# Mutating a nanobody against a Porphyromonadaceae F420-dependent NADP oxidoreductase

The starting design was a 113-residue nanobody that sat against several loops of an F420-dependent NADP oxidoreductase from Porphyromonadaceae. All structures and binding effects here were predicted by computation, not measured in a laboratory.

Target sequence, possibly a single domain: MTAERIVLLGAGRLATHLSRALKAYAPERRIVQIYSPGGHSARRLAESLGDDVQVASRVDELDRTADCYLFAVPDTAIAEVAESLSVHSIGGDALWVHVSGATPLEALSLGHRDAAVLYPLQTFSEGRELDFRKVPLYLEGATPEAKTAVEALGRELSDVVSWATSEQRQVLHIAAVVACNFSNYLIGRAESLLVAQGLPPKAILPLLDEMNEKLHHLPAVEAQTGPAQRGDKETIRRHQAFLIKSGEAELAALYDELSTAIQHIYGAISR

Starting nanobody: EVQLVESGGGVVQPGGSLRLSCVASRIISRLTRVAWYRQTPGNQRDWLATIILDGSTRYADSVKGRFTVSRDNAKNTVYLQMNSLRPEDTALYYCRDRQHDYWGQGTLVTVSS

A model of the two together, with the target as the first chain:
Amino acid sequence: MTAERIVLLGAGRLATHLSRALKAYAPERRIVQIYSPGGHSARRLAESLGDDVQVASRVDELDRTADCYLFAVPDTAIAEVAESLSVHSIGGDALWVHVSGATPLEALSLGHRDAAVLYPLQTFSEGRELDFRKVPLYLEGATPEAKTAVEALGRELSDVVSWATSEQRQVLHIAAVVACNFSNYLIGRAESLLVAQGLPPKAILPLLDEMNEKLHHLPAVEAQTGPAQRGDKETIRRHQAFLIKSGEAELAALYDELSTAIQHIYGAISR
Amino acid sequence: EVQLVESGGGVVQPGGSLRLSCVASRIISRLTRVAWYRQTPGNQRDWLATIILDGSTRYADSVKGRFTVSRDNAKNTVYLQMNSLRPEDTALYYCRDRQHDYWGQGTLVTVSS
Repeated sequence: MTAERIVLLGAGRLATHLSRALKAYAPERRIVQIYSPGGHSARRLAESLGDDVQVASRVDELDRTADCYLFAVPDTAIAEVAESLSVHSIGGDALWVHVSGATPLEALSLGHRDAAVLYPLQTFSEGRELDFRKVPLYLEGATPEAKTAVEALGRELSDVVSWATSEQRQVLHIAAVVACNFSNYLIGRAESLLVAQGLPPKAILPLLDEMNEKLHHLPAVEAQTGPAQRGDKETIRRHQAFLIKSGEAELAALYDELSTAIQHIYGAISR
Repeated sequence: EVQLVESGGGVVQPGGSLRLSCVASRIISRLTRVAWYRQTPGNQRDWLATIILDGSTRYADSVKGRFTVSRDNAKNTVYLQMNSLRPEDTALYYCRDRQHDYWGQGTLVTVSS
């Protein structure tokens, strides 16, 4: 059996985690080249992976006989890089895979036959260790050959593999932004309130741990608590007045928007 | 040892035609996906055309309309018909079995007056 040769397009956080997962879990697949514009981040990543990984700073330097081209560039660059590969006649007989939740398969498949998506549903941070075997992968493929190839790749990387259309993947991405990214913003604002009062910013971590633990056992609708859920308008007004007085008018407005939304849900349910 | 053999290369004048063959050895029971590449000195191999088992084909822009890939499943053979040849088509031509990742040794095409 011949090892599959991979060109990695991109050297950001996702590309770094993906390349480590390939090295750990897909030993018959080899990253032969890493690309980034100008080559600087690709060089750093290539050095961390070891010998025999080449660096490309321009698309015309790419390996032209590789089996797979992984588009781990920023979402806004996927279509541009794909067009550049096509203009240079690179990888015409290869699998092209992007890893974006927000980008449709058609960003690759309109110009390339064997196109696929391998979307990891996770946030990726520099310096954090991550068990990629537990990261859910959502797959899509333009042809039967692309589907077979991306499924084999995905199941080597993760134990949790599912199929999703471009539309379903966009919904997964929206849900992830709302559930994870916006929640992180709100946690940051809560930490700032604590610090302003001389309290430790990590004081809320046990509450967050319990919130996440409950969600493994209850729907979020059933796990909701707080003054808005129970209709405690007096507490809400008191909190908003405090925020306004503290120079946090923007947070006070967001507090009101969220409280109203929660009250609408639980007011409609409870009657 | 040799799993694929290309043949049919030679010298031809501009505007001429050639037909290349890619024959699989007995250890390949059936060619399922075959691609043609070419290589000029000092450069990498460039993809030209692909044919799969059901007869579906794809071509690089540089050869679309001039080159045709076809297959004869009974002979386990793939062909590249090259028409309207130009001096820039001068290269070493390879076939590649994508399922097993075998390459032939190449056949030379020279387009010159």

Numbering is sequential along each chain, not by an antibody scheme. The nanobody presented three arginines to acidic target residues: Arg33 in CDR1 paired with Asp93 and Asp114, while in CDR3 Arg96 paired with Asp67 and Arg98 with both Asp67 and Asp93. In CDR2, Thr50 hydrogen-bonded to the target's Asp93, and Arg58 to its Gly92 backbone. The framework also took part, with Tyr37, Gln44, Asp46 and Trp103 meeting the target's Leu62–Thr65 stretch and Trp47 lying against its Gly92 and Asp93.

## Leu53Asp/Ser56Asp

With Leu53Asp/Ser56Asp, the modelled interface improved. Neither CDR2 position had made a steady contact, and Asp53 still made none, but Asp56 formed a salt bridge with the target's Arg113. That charge pair is the likelier explanation, although the mutations were not separated. This variant became the current lead, with its Arg58 now paired with the target's Asp114 and Glu145.

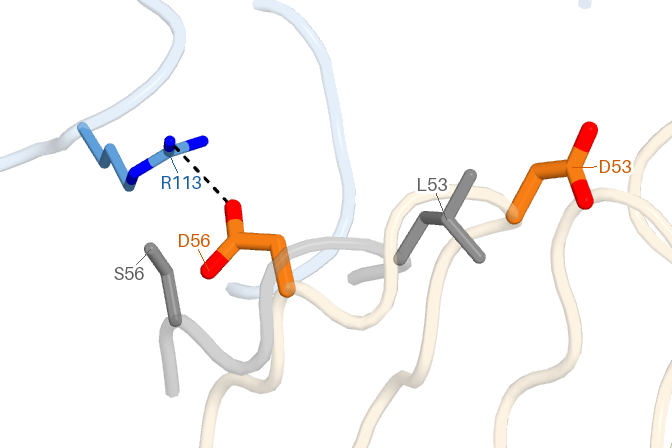
Leu53Asp/Ser56Asp near the target's Arg113, with old side chains gray, new ones orange and target residues blue. These views use one predicted model apiece and draw its polar contacts as dashes; a bond that most other predictions lack is treated as absent in the text.

## Thr50Phe/Arg58Lys

Thr50Phe/Arg58Lys made the modelled interface deteriorate sharply, leaving no reliable pose. Phenylalanine could not supply Thr50's hydrogen bond to the target's Asp93, and lysine may have been less able than arginine to span the target's Asp114 and Glu145. Either could have been responsible.

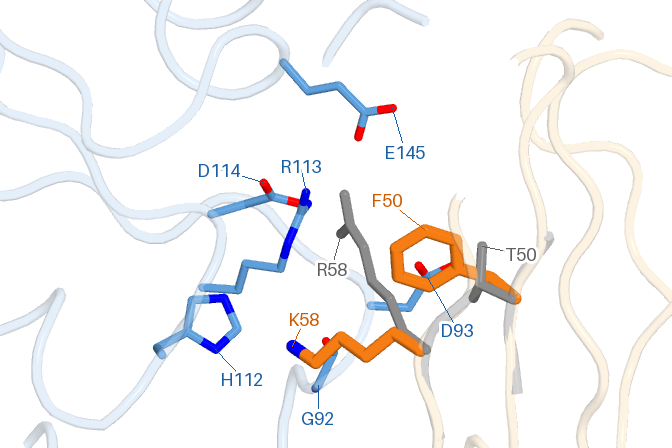
Thr50Phe/Arg58Lys laid onto the earlier pose, near the target's Asp93, Arg113, Asp114 and Glu145.

## Arg33His/Ile52Asp

The modelled interface deteriorated greatly with Arg33His/Ile52Asp, and the nanobody could not be placed with confidence. Short, mostly neutral histidine was probably a poor substitute in Arg33's two salt bridges. The other mutation put a negative charge in CDR2 where Ile52 had rested against the target's Glu145.

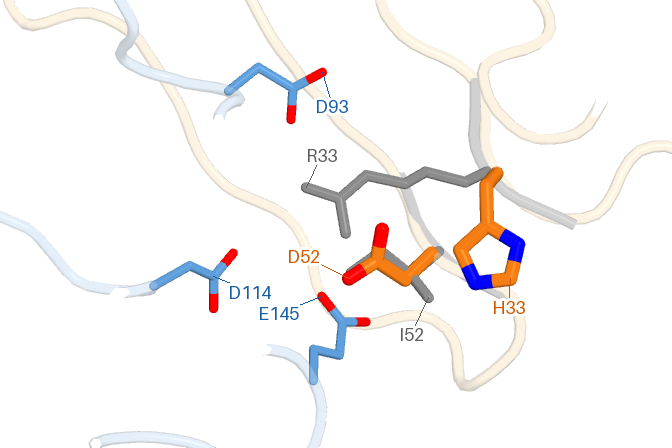
Arg33His/Ile52Asp superimposed on the earlier pose, with the target's Asp93, Asp114 and Glu145.

## Arg33Glu

Arg33Glu alone caused a large deterioration of the modelled interface, with no dependable pose. It reversed the charge facing the target's Asp93 and Asp114, presumably turning attraction into repulsion. This was direct evidence that position 33 mattered.

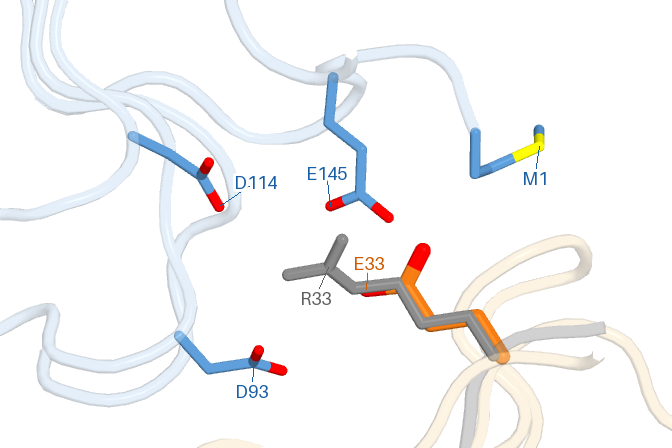
Arg33Glu laid onto the earlier pose, among the target's Met1, Asp93, Asp114 and Glu145.

## Arg58Pro/Asp101Ser

For Arg58Pro/Asp101Ser, the modelled interface deteriorated severely and the pose became uncertain. Serine removed a CDR3 charge that lay unfavorably near the target's Glu4 and Asp67. Proline, however, gave up Arg58's salt bridges and may have distorted the backbone, making it the likelier cause.

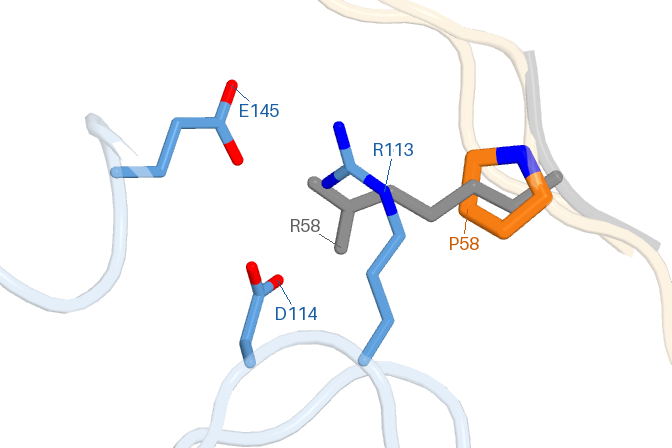
Arg58Pro on the earlier pose, beside the target's Arg113, Asp114 and Glu145.

## Thr50Lys/Arg96Thr

Thr50Lys/Arg96Thr brought a steep deterioration in the modelled interface, and no convincing pose emerged. Threonine was unlikely to replace Arg96's bonds to the target's Asp67 and Thr65 backbone. Lysine at 50 suited the target's Asp93 in charge but may have been too long.

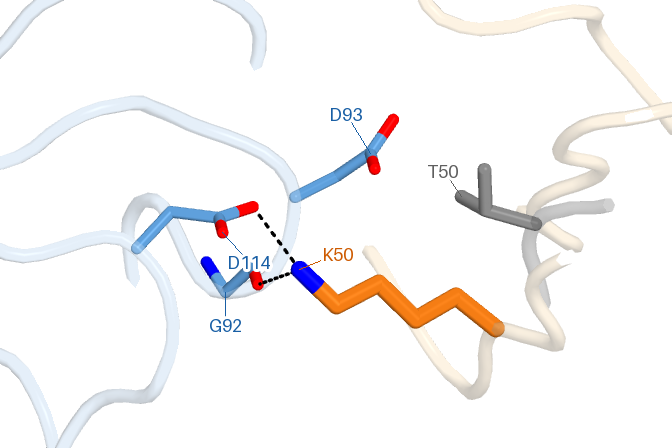
Thr50Lys near the target's Gly92, Asp93 and Asp114.

## Ala35Asn/Ile52Leu

After Ala35Asn/Ile52Leu, the modelled interface deteriorated greatly, without a trustworthy pose. Ala35 in CDR1 had only grazed the target's Asp93, and Ile52 had lain against its Glu145. Asparagine may have crowded the site, but these modest contacts do not explain so large an effect.

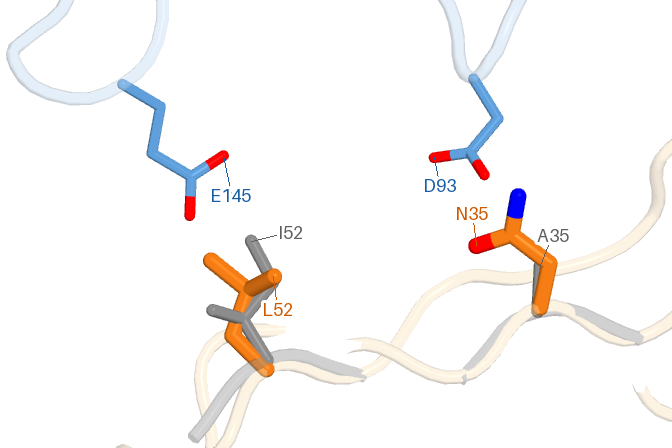
Ala35Asn/Ile52Leu laid onto the earlier pose, with the target's Asp93 and Glu145.

## Arg98Lys

Arg98Lys improved the modelled interface and became the current lead. Lysine kept the salt bridge and backbone hydrogen bond to the target's Asp93 but no longer paired with its Asp67. The nanobody's Arg33 also lost its bridge to the target's Asp114. These losses leave the gain unexplained, though they suggest that position 98 needed only Asp93 as a partner.

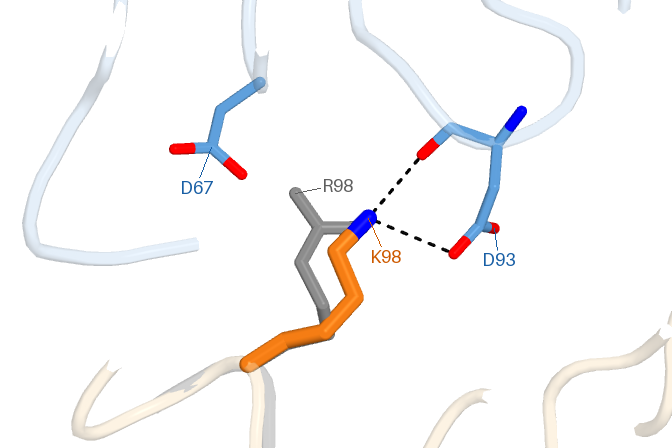
Arg98Lys with the target's Asp67 and Asp93.

## Asp56Ser/Lys98His

The modelled interface deteriorated sharply under Asp56Ser/Lys98His, with no reliable placement. Both residues had formed salt bridges, Asp56 to the target's Arg113 and Lys98 to its Asp93. Serine had been compatible with the starting pose, so suspicion falls more on the short, weakly basic histidine.

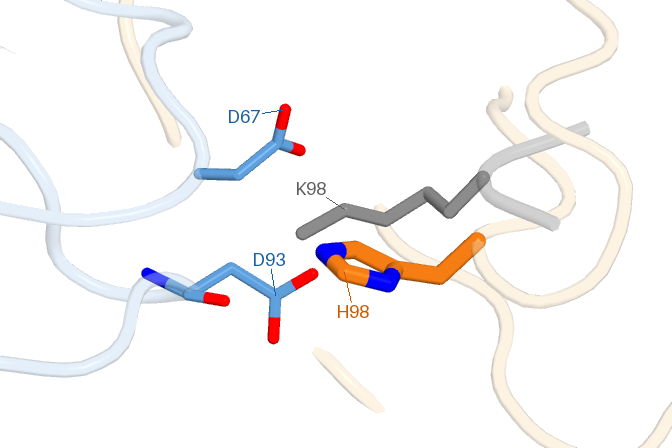
Lys98His near the target's Asp67 and Asp93.

## Asp56Val/Arg58Val

Asp56Val/Arg58Val also led to a large deterioration of the modelled interface and an unresolved pose. Two small hydrophobic side chains replaced the charges that had paired with the target's Arg113, Asp114 and Glu145. They were probably ill suited to so polar a patch.

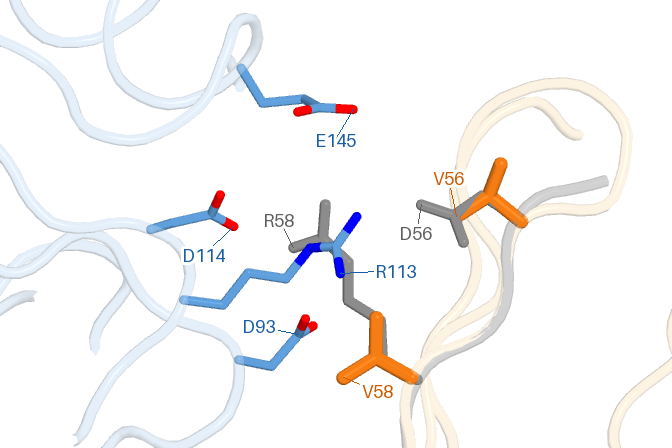
Asp56Val/Arg58Val overlaid on the earlier pose, near the target's Asp93, Arg113, Asp114 and Glu145.

## Thr50Tyr/Gln99Asn

With Thr50Tyr/Gln99Asn, the modelled interface deteriorated greatly. Tyr50 lay against the target's Asp93 and Arg113 but lacked threonine's hydrogen bond, and Asn99 in CDR3 lost a backbone hydrogen bond to the target's Thr2. The nanobody's Arg33 switched from Asp93 to Asp114, and Arg58 lost both salt bridges. The bulky ring plausibly disturbed the network around the target's Asp93.

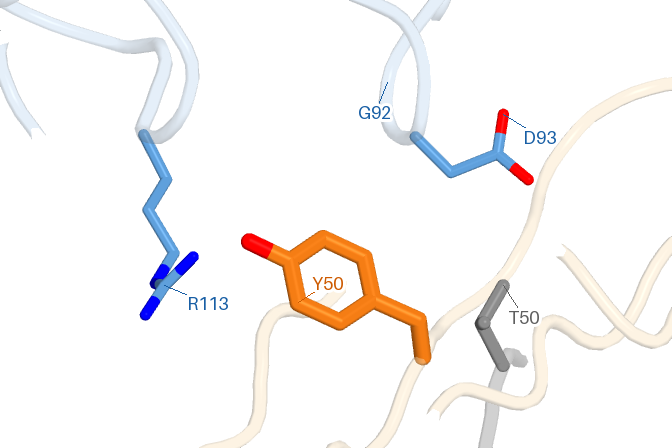
Thr50Tyr beside the target's Gly92, Asp93 and Arg113.

## Asp101Glu

Asp101Glu made the modelled interface deteriorate. Aspartate had only brushed the target's Arg5 in the current lead, whereas the longer glutamate came close to its Glu4 and Asp67. Repulsion probably outweighed a new contact between the nanobody's Arg33 and the target's Met1.

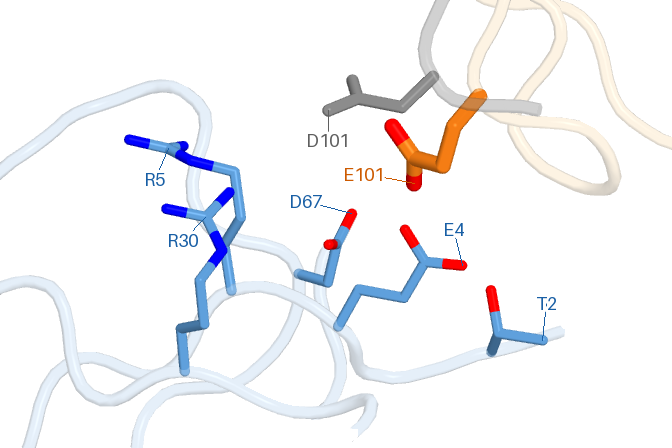
Asp101Glu among the target's Thr2, Glu4, Arg5, Arg30 and Asp67.

## Asp56Asn/Gln99Gly

Asp56Asn/Gln99Gly left the modelled interface essentially unchanged, and the current lead stayed. Both the salt bridge to the target's Arg113 and the backbone hydrogen bond to its Thr2 disappeared. Neither seemed essential here, which cautions against crediting the earlier CDR2 gain to that bridge alone.

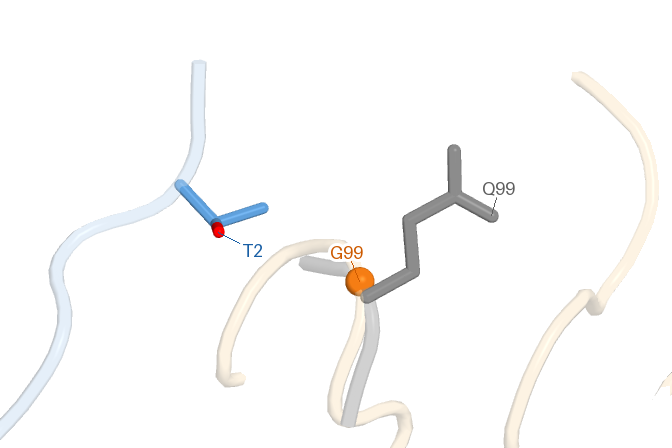
Gln99Gly near the target's Thr2.

## Ile52Tyr/Asp56Glu

The modelled interface improved with Ile52Tyr/Asp56Glu, which became the current lead. Ile52 had by then no steady contact, but Tyr52 packed against the target's Arg113, as aromatic rings often do with arginine. Glu56 kept the salt bridge to that residue and added packing. The nanobody's Arg33 regained the target's Asp114 and bonded to the Asp93 backbone, though it also approached the like-charged Arg113. Arg58 lost both its salt bridges, so these too appeared dispensable.

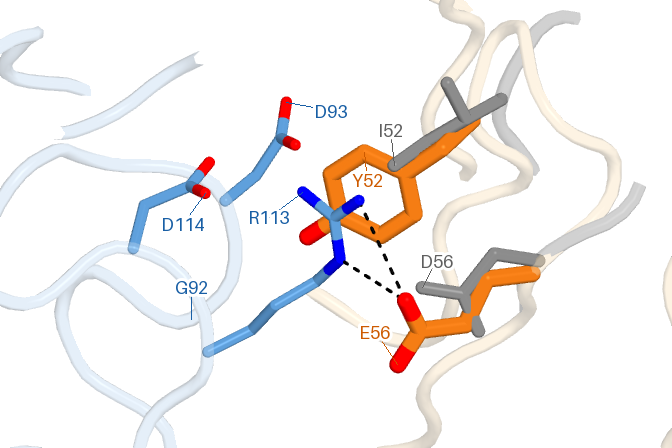
Ile52Tyr/Asp56Glu, with the old binder laid onto the new pose, near the target's Gly92, Asp93, Arg113 and Asp114.

## Glu56Asp/Gln99Leu

Glu56Asp/Gln99Leu made little difference to the modelled interface and was not kept. Asp56 retained the bridge to the target's Arg113 without the extra packing. Leu99 just reached the target's Met1, where glutamine had no steady partner, again suggesting a tolerant position.

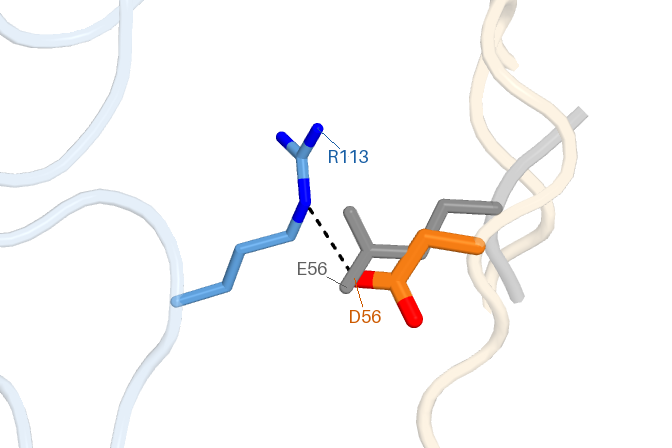
Glu56Asp from the double variant, facing the target's Arg113.

## Arg33His/Arg96Tyr

A large deterioration of the modelled interface followed Arg33His/Arg96Tyr. His33 hydrogen-bonded to the target's Asp93 but formed neither of arginine's salt bridges. Tyr96 gave up the target's Thr65 and Asp67 and only skimmed Asp93, from which the nanobody's Trp47, Thr50 and Lys98 lost their packing. Removing two positive charges probably loosened the whole acidic site.

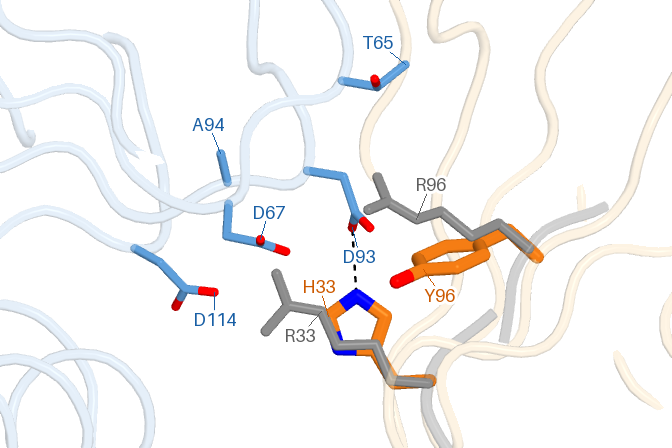
Arg33His/Arg96Tyr with the target's Thr65, Asp67, Asp93, Ala94 and Asp114.

## Glu56Asp

With Glu56Asp alone, the modelled interface held about steady, and the current lead was retained. The salt bridge to the target's Arg113 survived while the packing went. Since either acid served, Tyr52 probably supplied most of the gain from Ile52Tyr/Asp56Glu.

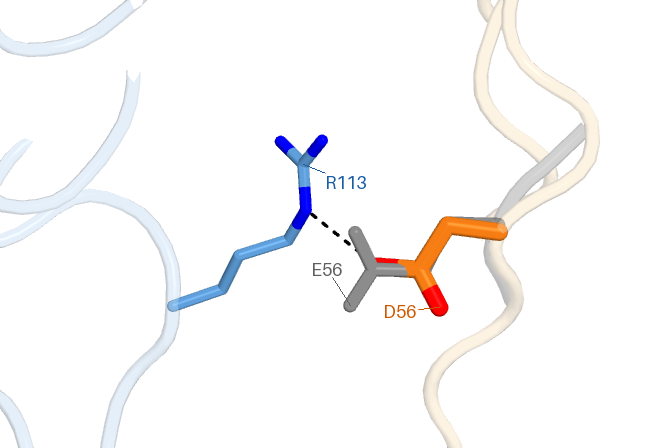
Glu56Asp beside the target's Arg113.

## Ile52Tyr/Leu53Asp/Ser56Glu/Arg98Lys

The best design overall carried Ile52Tyr/Leu53Asp/Ser56Glu/Arg98Lys. Its modelled interface was confidently predicted and greatly improved over the start.

Final nanobody: EVQLVESGGGVVQPGGSLRLSCVASRIISRLTRVAWYRQTPGNQRDWLATIYDDGETRYADSVKGRFTVSRDNAKNTVYLQMNSLRPEDTALYYCRDKQHDYWGQGTLVTVSS

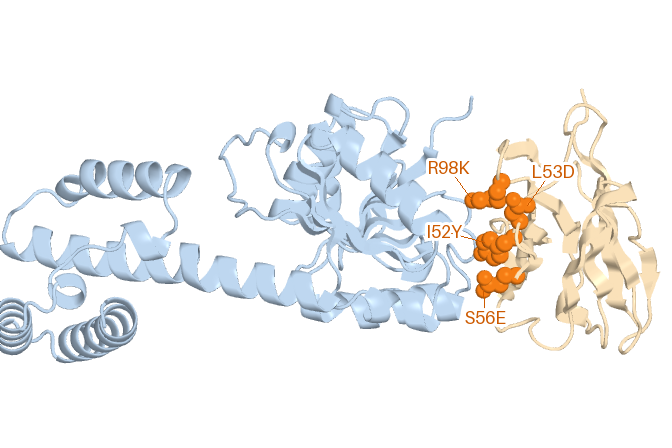
The final complex, with the target pale blue, the nanobody pale orange and side chains that differ from the start as orange spheres.

## What the predictions favor

The predictions favored long, positive side chains facing the target's Asp67, Asp93 and Asp114: arginine at nanobody positions 33 and 96, and lysine over arginine at 98. Small residues, Ala35 and Thr50, appeared to suit the space beside the target's Asp93. Its Arg113 was best met by Tyr52 and the acidic Asp54 and Glu56, with aspartate about as good at 56. Position 99 was tolerant. The framework contacts from Tyr37, Gln44, Asp46, Trp47 and Trp103 were present in the final design but never tested.

The models argued most directly against an acid at nanobody position 33 or a longer acid at 101. They also disfavored larger residues at 35 or 50, histidine at 33 or 98, and replacing Arg58 or Arg96, although that evidence came only from paired mutations.